# Minibinder edits against a Caulobacteraceae CYTH domain protein

The target was a CYTH domain-containing protein from Caulobacteraceae. The site combined a largely hydrophobic face of beta strands with a helix on one side and several loops on the other.

Target sequence: MAASSHREIERKFLVRHDGWRAQVVGEPVVMRAGYVSRRKEASIRVRFEGEAAILTLKGQAIDPEGRERPEFNIPIPADQGAAILESGMVDGGVIRKTRYRVQVGESLFEVDEFEHPRAGLVLAEIELPSADADFERPDWLGEEVTADGRYSNAMIAGEA

Starting binder, a 64-residue minibinder with two helices: MLVEILDSILRYLEKQRAKLERRIREAEAAGDRDDAEFYKSARAGNAEHRGTLRNLRDRLREQQ

Co-folded model of the target and the binder:
Amino acid sequence: MAASSHREIERKFLVRHDGWRAQVVGEPVVMRAGYVSRRKEASIRVRFEGEAAILTLKGQAIDPEGRERPEFNIPIPADQGAAILESGMVDGGVIRKTRYRVQVGESLFEVDEFEHPRAGLVLAEIELPSADADFERPDWLGEEVTADGRYSNAMIAGEA
Amino acid sequence: MLVEILDSILRYLEKQRAKLERRIREAEAAGDRDDAEFYKSARAGNAEHRGTLRNLRDRLREQQ
């Protein structure tokens, strides 16, 4: 399967209250993630989405336009994924969170409720075709933190 | 199986390293300082990635 160029914009927000729970669609997904390397230019992460383990590797682009970026998302055997998360290989801690899909009109948010680290943290994310694209802004949507590195998963993993 | 996946990724990153070395030489020959600096930074990132991935692979082999 050919990898596709990913040009969508992800925007991330804090959540003001739990009103989003009434708008959940589908089944939530429990996620566990650990980084073998948390460095942005050389990241290596194992993430469980339910029972499925995925190895993600993202590196620095080797061209100015960002078209030749090493990026791999590869299903791996669950027992090997678990071994990585439970060994001494993880840099920082193992994130545990639940991802909900939340439908607000035509806008679909992914709302992550963190169990560890940052128990009680709730972040909402939406993927848009451009930075200027319109989307529904429910009253539970709080401050945008898209550019705030403190809310990246790699930084959160380092707080454990 | 995972070790073989990691080896395949390492081979890909080594090919990217070779591209970067060529691009550095070409940018330096052209006097294009900004491009040369970009490619050297990418080479450092590539080297860090390869080192971390080799370490992971080696640790997994020790467990097998």

All structures and binding changes described here were a computational model's predictions, not experimental observations. A script chose the edits and made each variant from the incumbent, the best design up to that point, which also served as the comparison.

## The strand face and the neighboring loop

The first variant was Ile9Asp/His49Phe. In the binder's first helix, Ile9 had rested on target Phe72 and Ile74. In the second, His49 had touched target Ala42, Ile44, Leu57 and Lys58 and hydrogen-bonded to the backbone of Ser43. Predicted binding was greatly diminished, and no reliable pose emerged. Burying a carboxylate against hydrophobic side chains was a plausible cause, though the loss of histidine's polar ring could also have mattered.

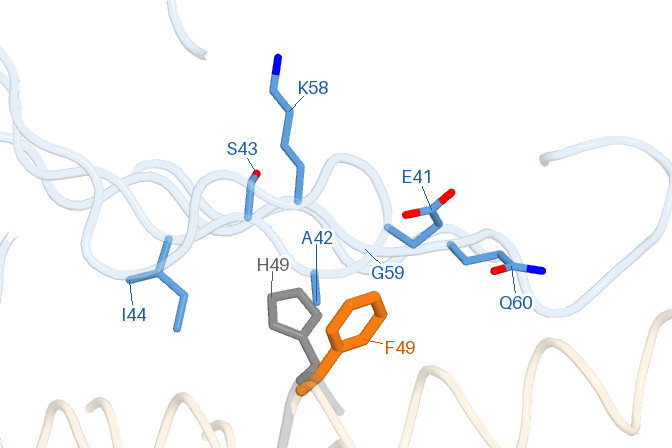
His49Phe laid onto the earlier pose near target Ala42, Ser43, Ile44 and Lys58, with the old side chain gray, the new one orange and target residues blue. Only one of the repeated predictions is pictured each time, with dashes for its possible hydrogen bonds; the discussion ignores those that don't recur across predictions.

Phe38Val/Arg59Ile changed both ends of the second helix, where Phe38 had covered the target's Ile62, Asp63 and Pro64 loop and Arg59 had leaned on target Met89. With these edits introduced, binding was predicted to weaken sharply. The model could not settle on a complex. Both replacements were shorter and beta-branched, so they may have lost reach and strained the helix.

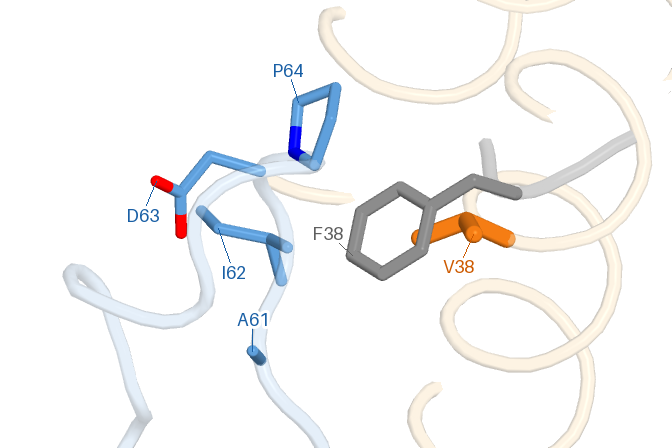
Phe38Val beside target Ala61, Ile62, Asp63 and Pro64.

Phe38Trp/Gly45Thr enlarged the same loop-covering ring and added a side chain where Gly45 had only grazed target Glu41, Ala42 and Gln60. Following these edits, the target was predicted to be bound worse than by the incumbent. Trp38 kept the loop contacts and added target Ala61, and Thr45 met target Arg39 and Gln60. However, binder Leu13 and Gln16 left target Pro70, suggesting that the added bulk changed how the binder sat.

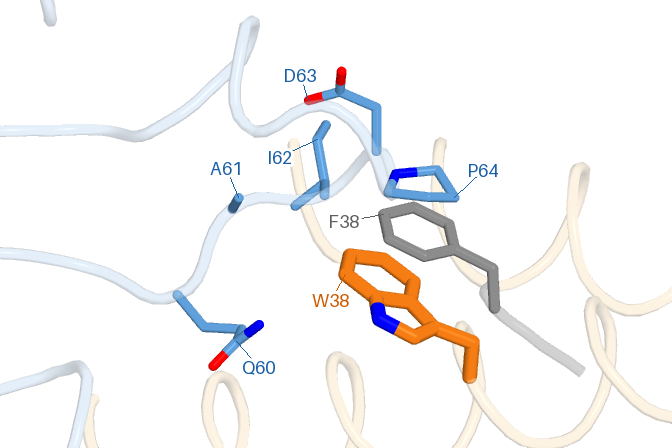
Phe38Trp beside target residues Gln60 through Pro64.

Arg23Glu reversed a charge in the first helix. Arg23 had formed a salt bridge with target Glu68 and a hydrogen bond to the backbone of target Ile62. Modelled binding was diminished. The binder took a different pose, with Glu23 just brushing target Met1 and His6. Glutamate would be expected to repel Glu68 and could not donate the hydrogen bond, which probably removed an anchor.

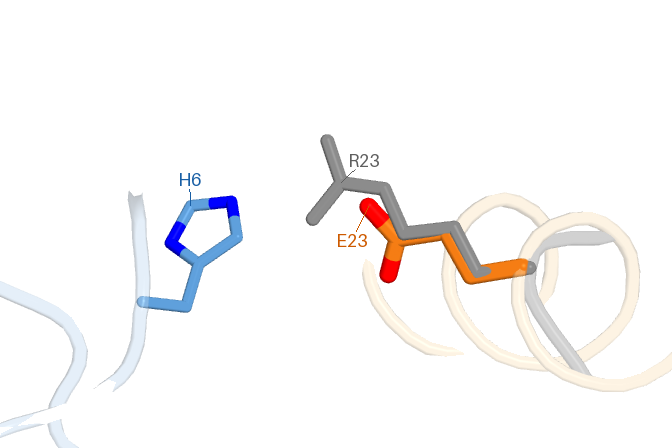
Arg23Glu near target His6, with the old binder laid onto the new pose.

Leu13Val/Gln16Val edited two first-helix residues that had touched target Pro70. Gln16 had also contacted target Ile62 and hydrogen-bonded to the Glu68 backbone. With the pair introduced, binding was predicted to weaken. Val13 made no stable contact and Val16 retained only Ile62. The valines were probably too short to reach Pro70, and neither side chain could hydrogen-bond.

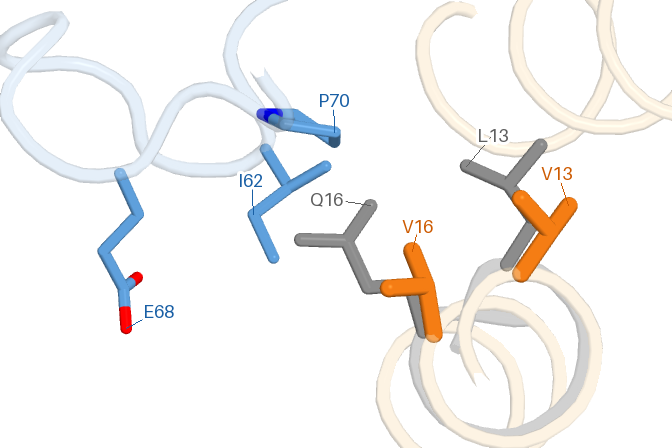
Leu13Val and Gln16Val near target Ile62, Glu68 and Pro70.

His49Tyr changed the ring that had sat among target Ala42, Ile44, Leu57 and Lys58, bonded to the Ser43 backbone. Following this edit, the target was predicted to be bound better, and the variant became the incumbent. Tyr49 gave up Ile44 and the Ser43 bond but extended to target Gly59 and Pro70, hydrogen-bonding to the latter's backbone. The larger ring probably filled the space more completely while still offering a polar group.

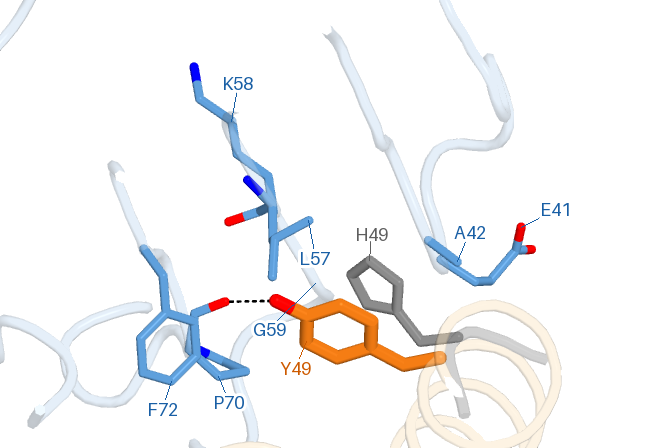
His49Tyr among target Ala42, Leu57, Lys58, Gly59, Pro70 and Phe72.

## Along the second helix

Gly45Ile, on the Tyr49 background, placed a branched side chain where glycine had only skimmed target Glu41 and Gln60. Predicted binding was strongly diminished. Ile45 pressed against target Gly59 and Pro70, the pose shifted, and binder Leu2 lost target Leu55 and Gln80. In this background, the isoleucine seemed to fit only by displacing the binder.

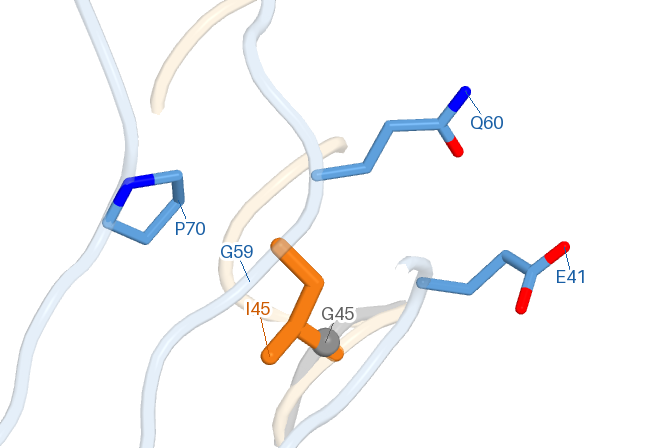
Gly45Ile near target Glu41, Gly59, Gln60 and Pro70, with the old binder laid onto the new pose.

Gln64Glu altered the binder's last residue, just past the helix, which had no lasting target contact. With it introduced, binding was predicted to stay about the same, and the incumbent was kept. Glu64 was equally detached, so its charge presumably had little to act on.

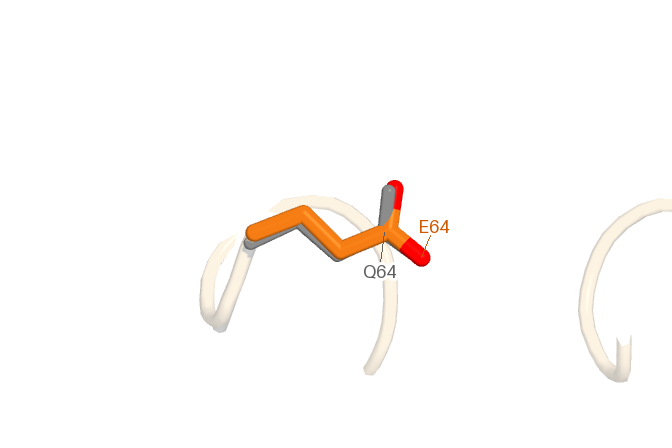
Gln64Glu, with no target residue close enough to draw.

Leu56Val shortened a residue that, in the incumbent, had rested on target Ile44. Following the edit, the target was predicted to be bound far worse. Val56 touched target Val36 instead, and binder Leu2 lost target Leu55 and Ile76. Leucine's length apparently helped seat this end of both helices on the hydrophobic face.

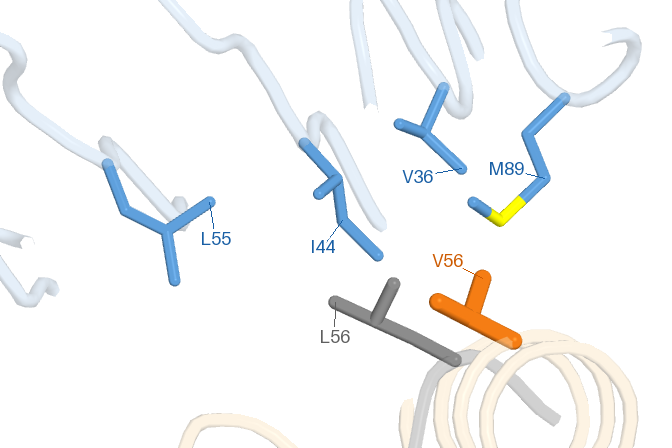
Leu56Val near target Val36, Ile44, Leu55 and Met89.

Leu53Lys replaced the leucine one turn earlier, which had lain against target Ile44 and Leu57. Computed binding was greatly diminished, leaving no dependable pose. The likely reason was the cost of stripping water from a charged amine on a nonpolar patch.

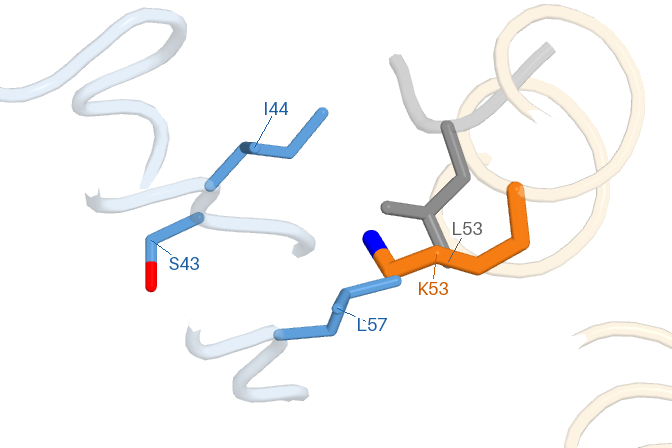
Leu53Lys beside target Ser43, Ile44 and Leu57.

Arg50Met/Asn55Arg changed two residues that had made no persistent contact with the target. With both introduced, binding was predicted to stay about the same. Neither replacement engaged the target, consistent with positions outside the interface, and the edits were not carried forward.

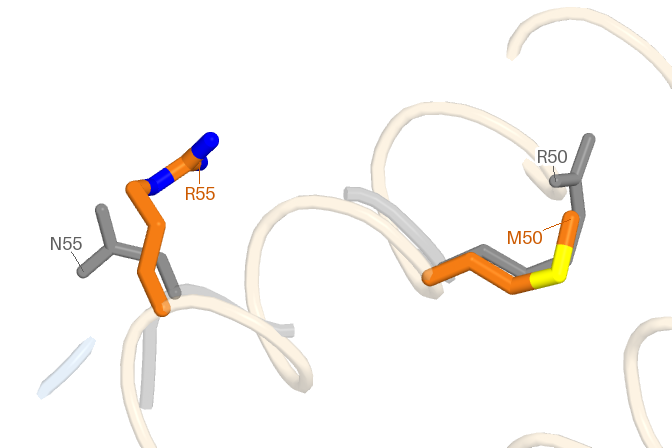
Arg50Met and Asn55Arg, with no target residue near enough to draw.

## The target helix and the edge of the strands

Leu53Val/Arg59Phe combined edits to the leucine on target Ile44 and Leu57 and the arginine on target Met89. Following them, the target was predicted to be bound better, and this variant became the incumbent. Val53 kept only Leu57, while Phe59 spread across target Ala83, Ile84, Ser87 and Met89. Binder Tyr49 traded its bond to target Pro70 for one to the Ser43 backbone. An aromatic ring plausibly suited the mostly nonpolar patch beside the target helix, but neither edit was tested alone, so the gain belonged to the pair.

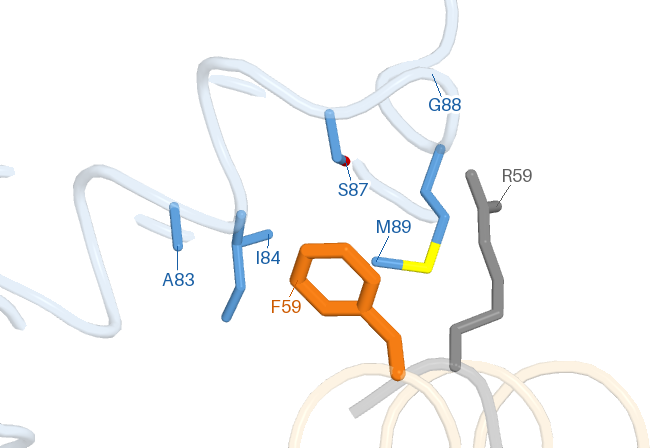
Arg59Phe beside target Ala83, Ile84, Ser87, Gly88 and Met89.

Thr52Lys lengthened and charged a second-helix residue that had touched target Ile44. Predicted binding was preserved, and the incumbent stayed. Lys52 reached target Ser37, binder Lys19 gained a salt bridge to target Glu68, and binder Tyr49 lost target Ser43 and Ile44. These changes may have offset each other, and position 52 probably left the charge more exposed to water than position 53 did.

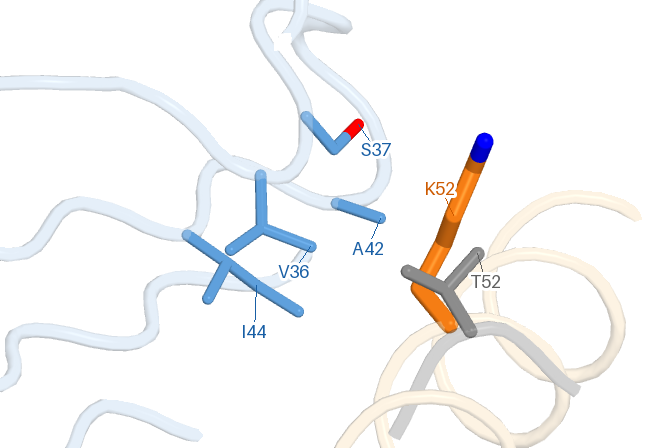
Thr52Lys near target Val36, Ser37, Ala42 and Ile44.

## The loops and the central pocket

Ala42Ser/Gly45Pro altered two small second-helix residues. Binder Ala42 had grazed target Gln60 and Ala61, and Gly45 had grazed target Arg39 and Gln60. With the edits introduced, binding was predicted to weaken greatly. Ser42 remained peripheral and Pro45 met target Glu41 and Gln60, while binder Tyr49 lost target Ser43. Proline lacks the backbone NH that a helix needs and may have distorted it, although a contribution from serine could not be excluded.

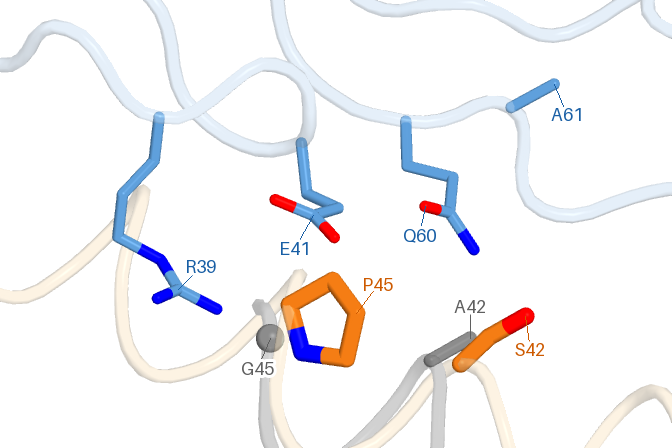
Binder edits Ala42Ser and Gly45Pro near target Arg39, Glu41, Gln60 and Ala61.

Ser41Arg changed a second-helix serine that had hydrogen-bonded to target Gln60 in the starting design but had no regular partner in the incumbent. Following the edit, the target was predicted to be bound about as well as before. Arg41 found no partner either, presumably remaining in solvent, and was not retained.

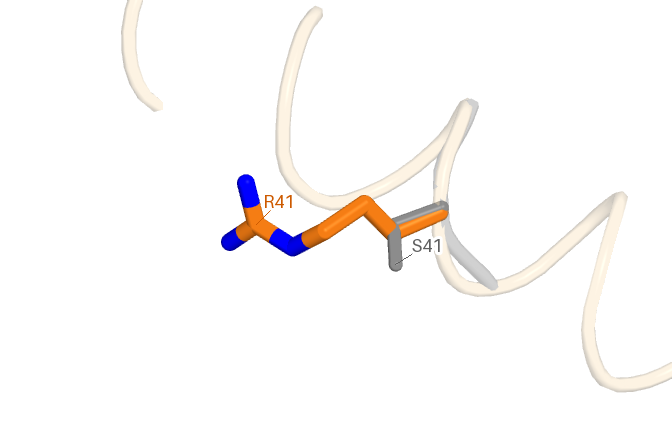
Ser41Arg, with no target residue close enough to show.

Tyr49Ala removed the ring that had filled a pocket lined by target Ala42, Ser43, Ile44, Leu57, Lys58 and Gly59 and had hydrogen-bonded to the backbones of Ser43 and Lys58. Modelled binding was diminished. Ala49 only brushed target Ala42. This lone edit supported the idea that tyrosine contributed through its packing, its hydrogen bonds or both.

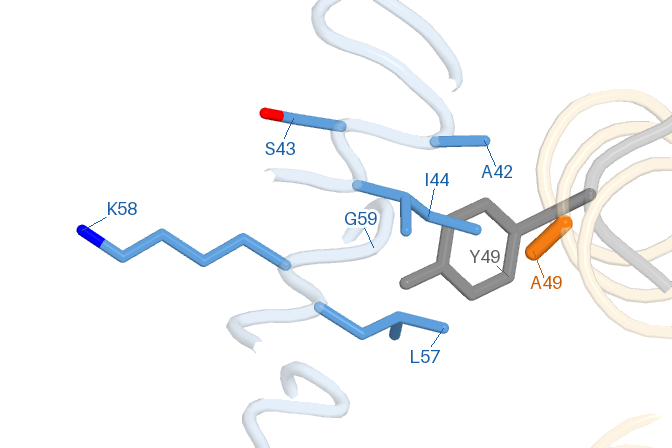
Tyr49Ala among target Ala42, Ser43, Ile44, Leu57, Lys58 and Gly59.

Phe38Trp/Tyr39Trp enlarged adjacent binder rings. Phe38 had covered target Ile62, Asp63 and Pro64, while Tyr39 had only skimmed Ile62 and Pro64. With both introduced, binding was predicted to weaken. Trp38 kept its position's contacts and Trp39 settled on Asp63 and Pro64, but binder Arg23 lost its bonds to target Ile62 and Glu68. The tryptophans may have nudged the loop away from that anchor, a loss that a new salt bridge from binder Lys19 to Glu68 apparently did not offset.

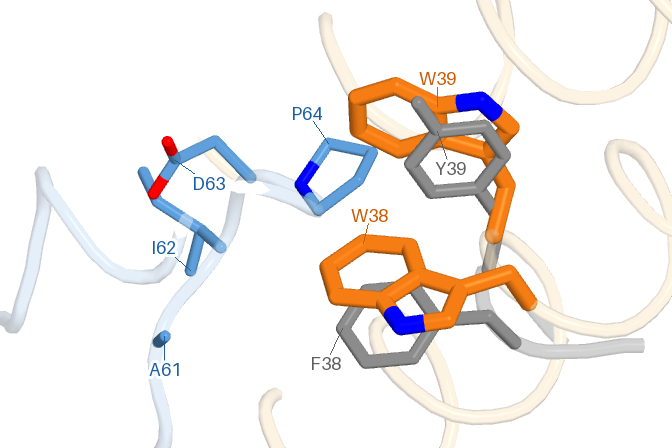
Phe38Trp and Tyr39Trp beside target Ala61, Ile62, Asp63 and Pro64.

Tyr49Ser/Phe59His edited the tyrosine in the central pocket and the phenylalanine on target Ala83, Ile84, Ser87 and Met89. Following these edits, the target was predicted to be bound far worse. No credible pose was found. Serine probably left the pocket empty while histidine made a poorer partner for the nonpolar patch, though their effects could not be separated.

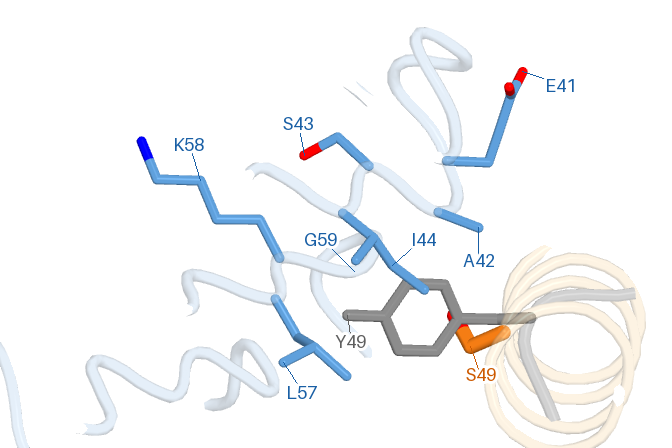
Tyr49Ser near target Ala42, Ser43, Ile44, Leu57, Lys58 and Gly59.

Gly45Ile/Thr52Lys paired two earlier edits on the incumbent, where Gly45 had lightly touched target Arg39 and Gln60 and Thr52 had rested on target Ile44. Predicted binding was preserved, so the incumbent stood. Ile45 now lay against target Arg39, Glu41 and Gln60 instead of Gly59 and Pro70, and Lys52 again met target Ser37. Room at position 45 thus seemed to depend on context, but the contacts did not reveal whether Lys52 or the Val53/Phe59 background made the difference.

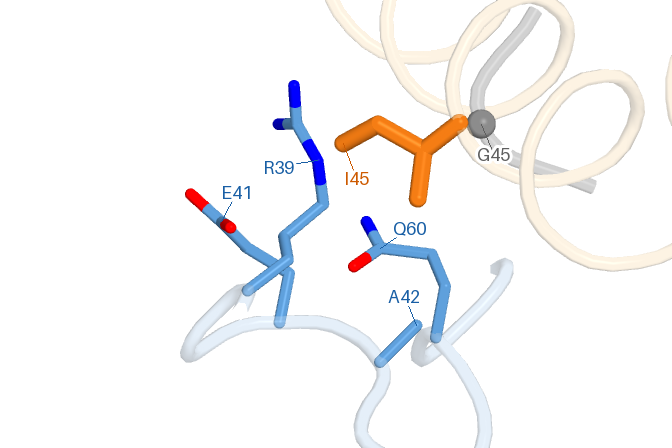
Gly45Ile near target Arg39, Glu41, Ala42 and Gln60.

## The resulting interface

The best design overall was His49Tyr/Leu53Val/Arg59Phe. It was predicted to bind far better than the starting design, and its interface was modelled with confidence.

Final binder sequence: MLVEILDSILRYLEKQRAKLERRIREAEAAGDRDDAEFYKSARAGNAEYRGTVRNLRDFLREQQ

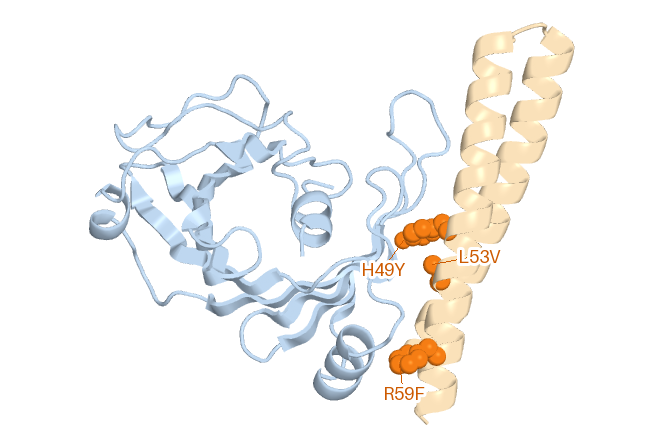
The whole final complex, with the target pale blue, the binder pale orange and side chains that differ from the start as orange spheres.

## What the predictions favored

The predictions favored a hydrophobic surface anchored by a few polar bonds. At binder position 49, they preferred tyrosine, which filled the pocket between target Ala42 and Gly59 and bonded to its backbone. Position 53 suited a nonpolar residue against target Leu57, and position 56 needed leucine's reach. Phenylalanine at 59, tested with valine at 53, covered the patch around target Ile84 and Met89. Binder Leu2, Ile5, Ile9, Tyr12 and Leu60 completed the nonpolar surface, although none was edited alone.

At the target's Ile62 loop, the predictions favored keeping binder Arg23 opposite Glu68. Phe38 and the Leu13/Gln16 pair were also best left in place, on the evidence of combined edits. Glycine was the safest choice at 45, where bulk was tolerated in only one context. Binder positions 41, 50, 52, 55 and 64 accepted the changes tried without predicted gain.

The changes to avoid were charges on the hydrophobic strand face, an acid facing target Glu68, shortened side chains at binder positions 49 and 56, and probably proline within the second helix or tryptophan against the loop.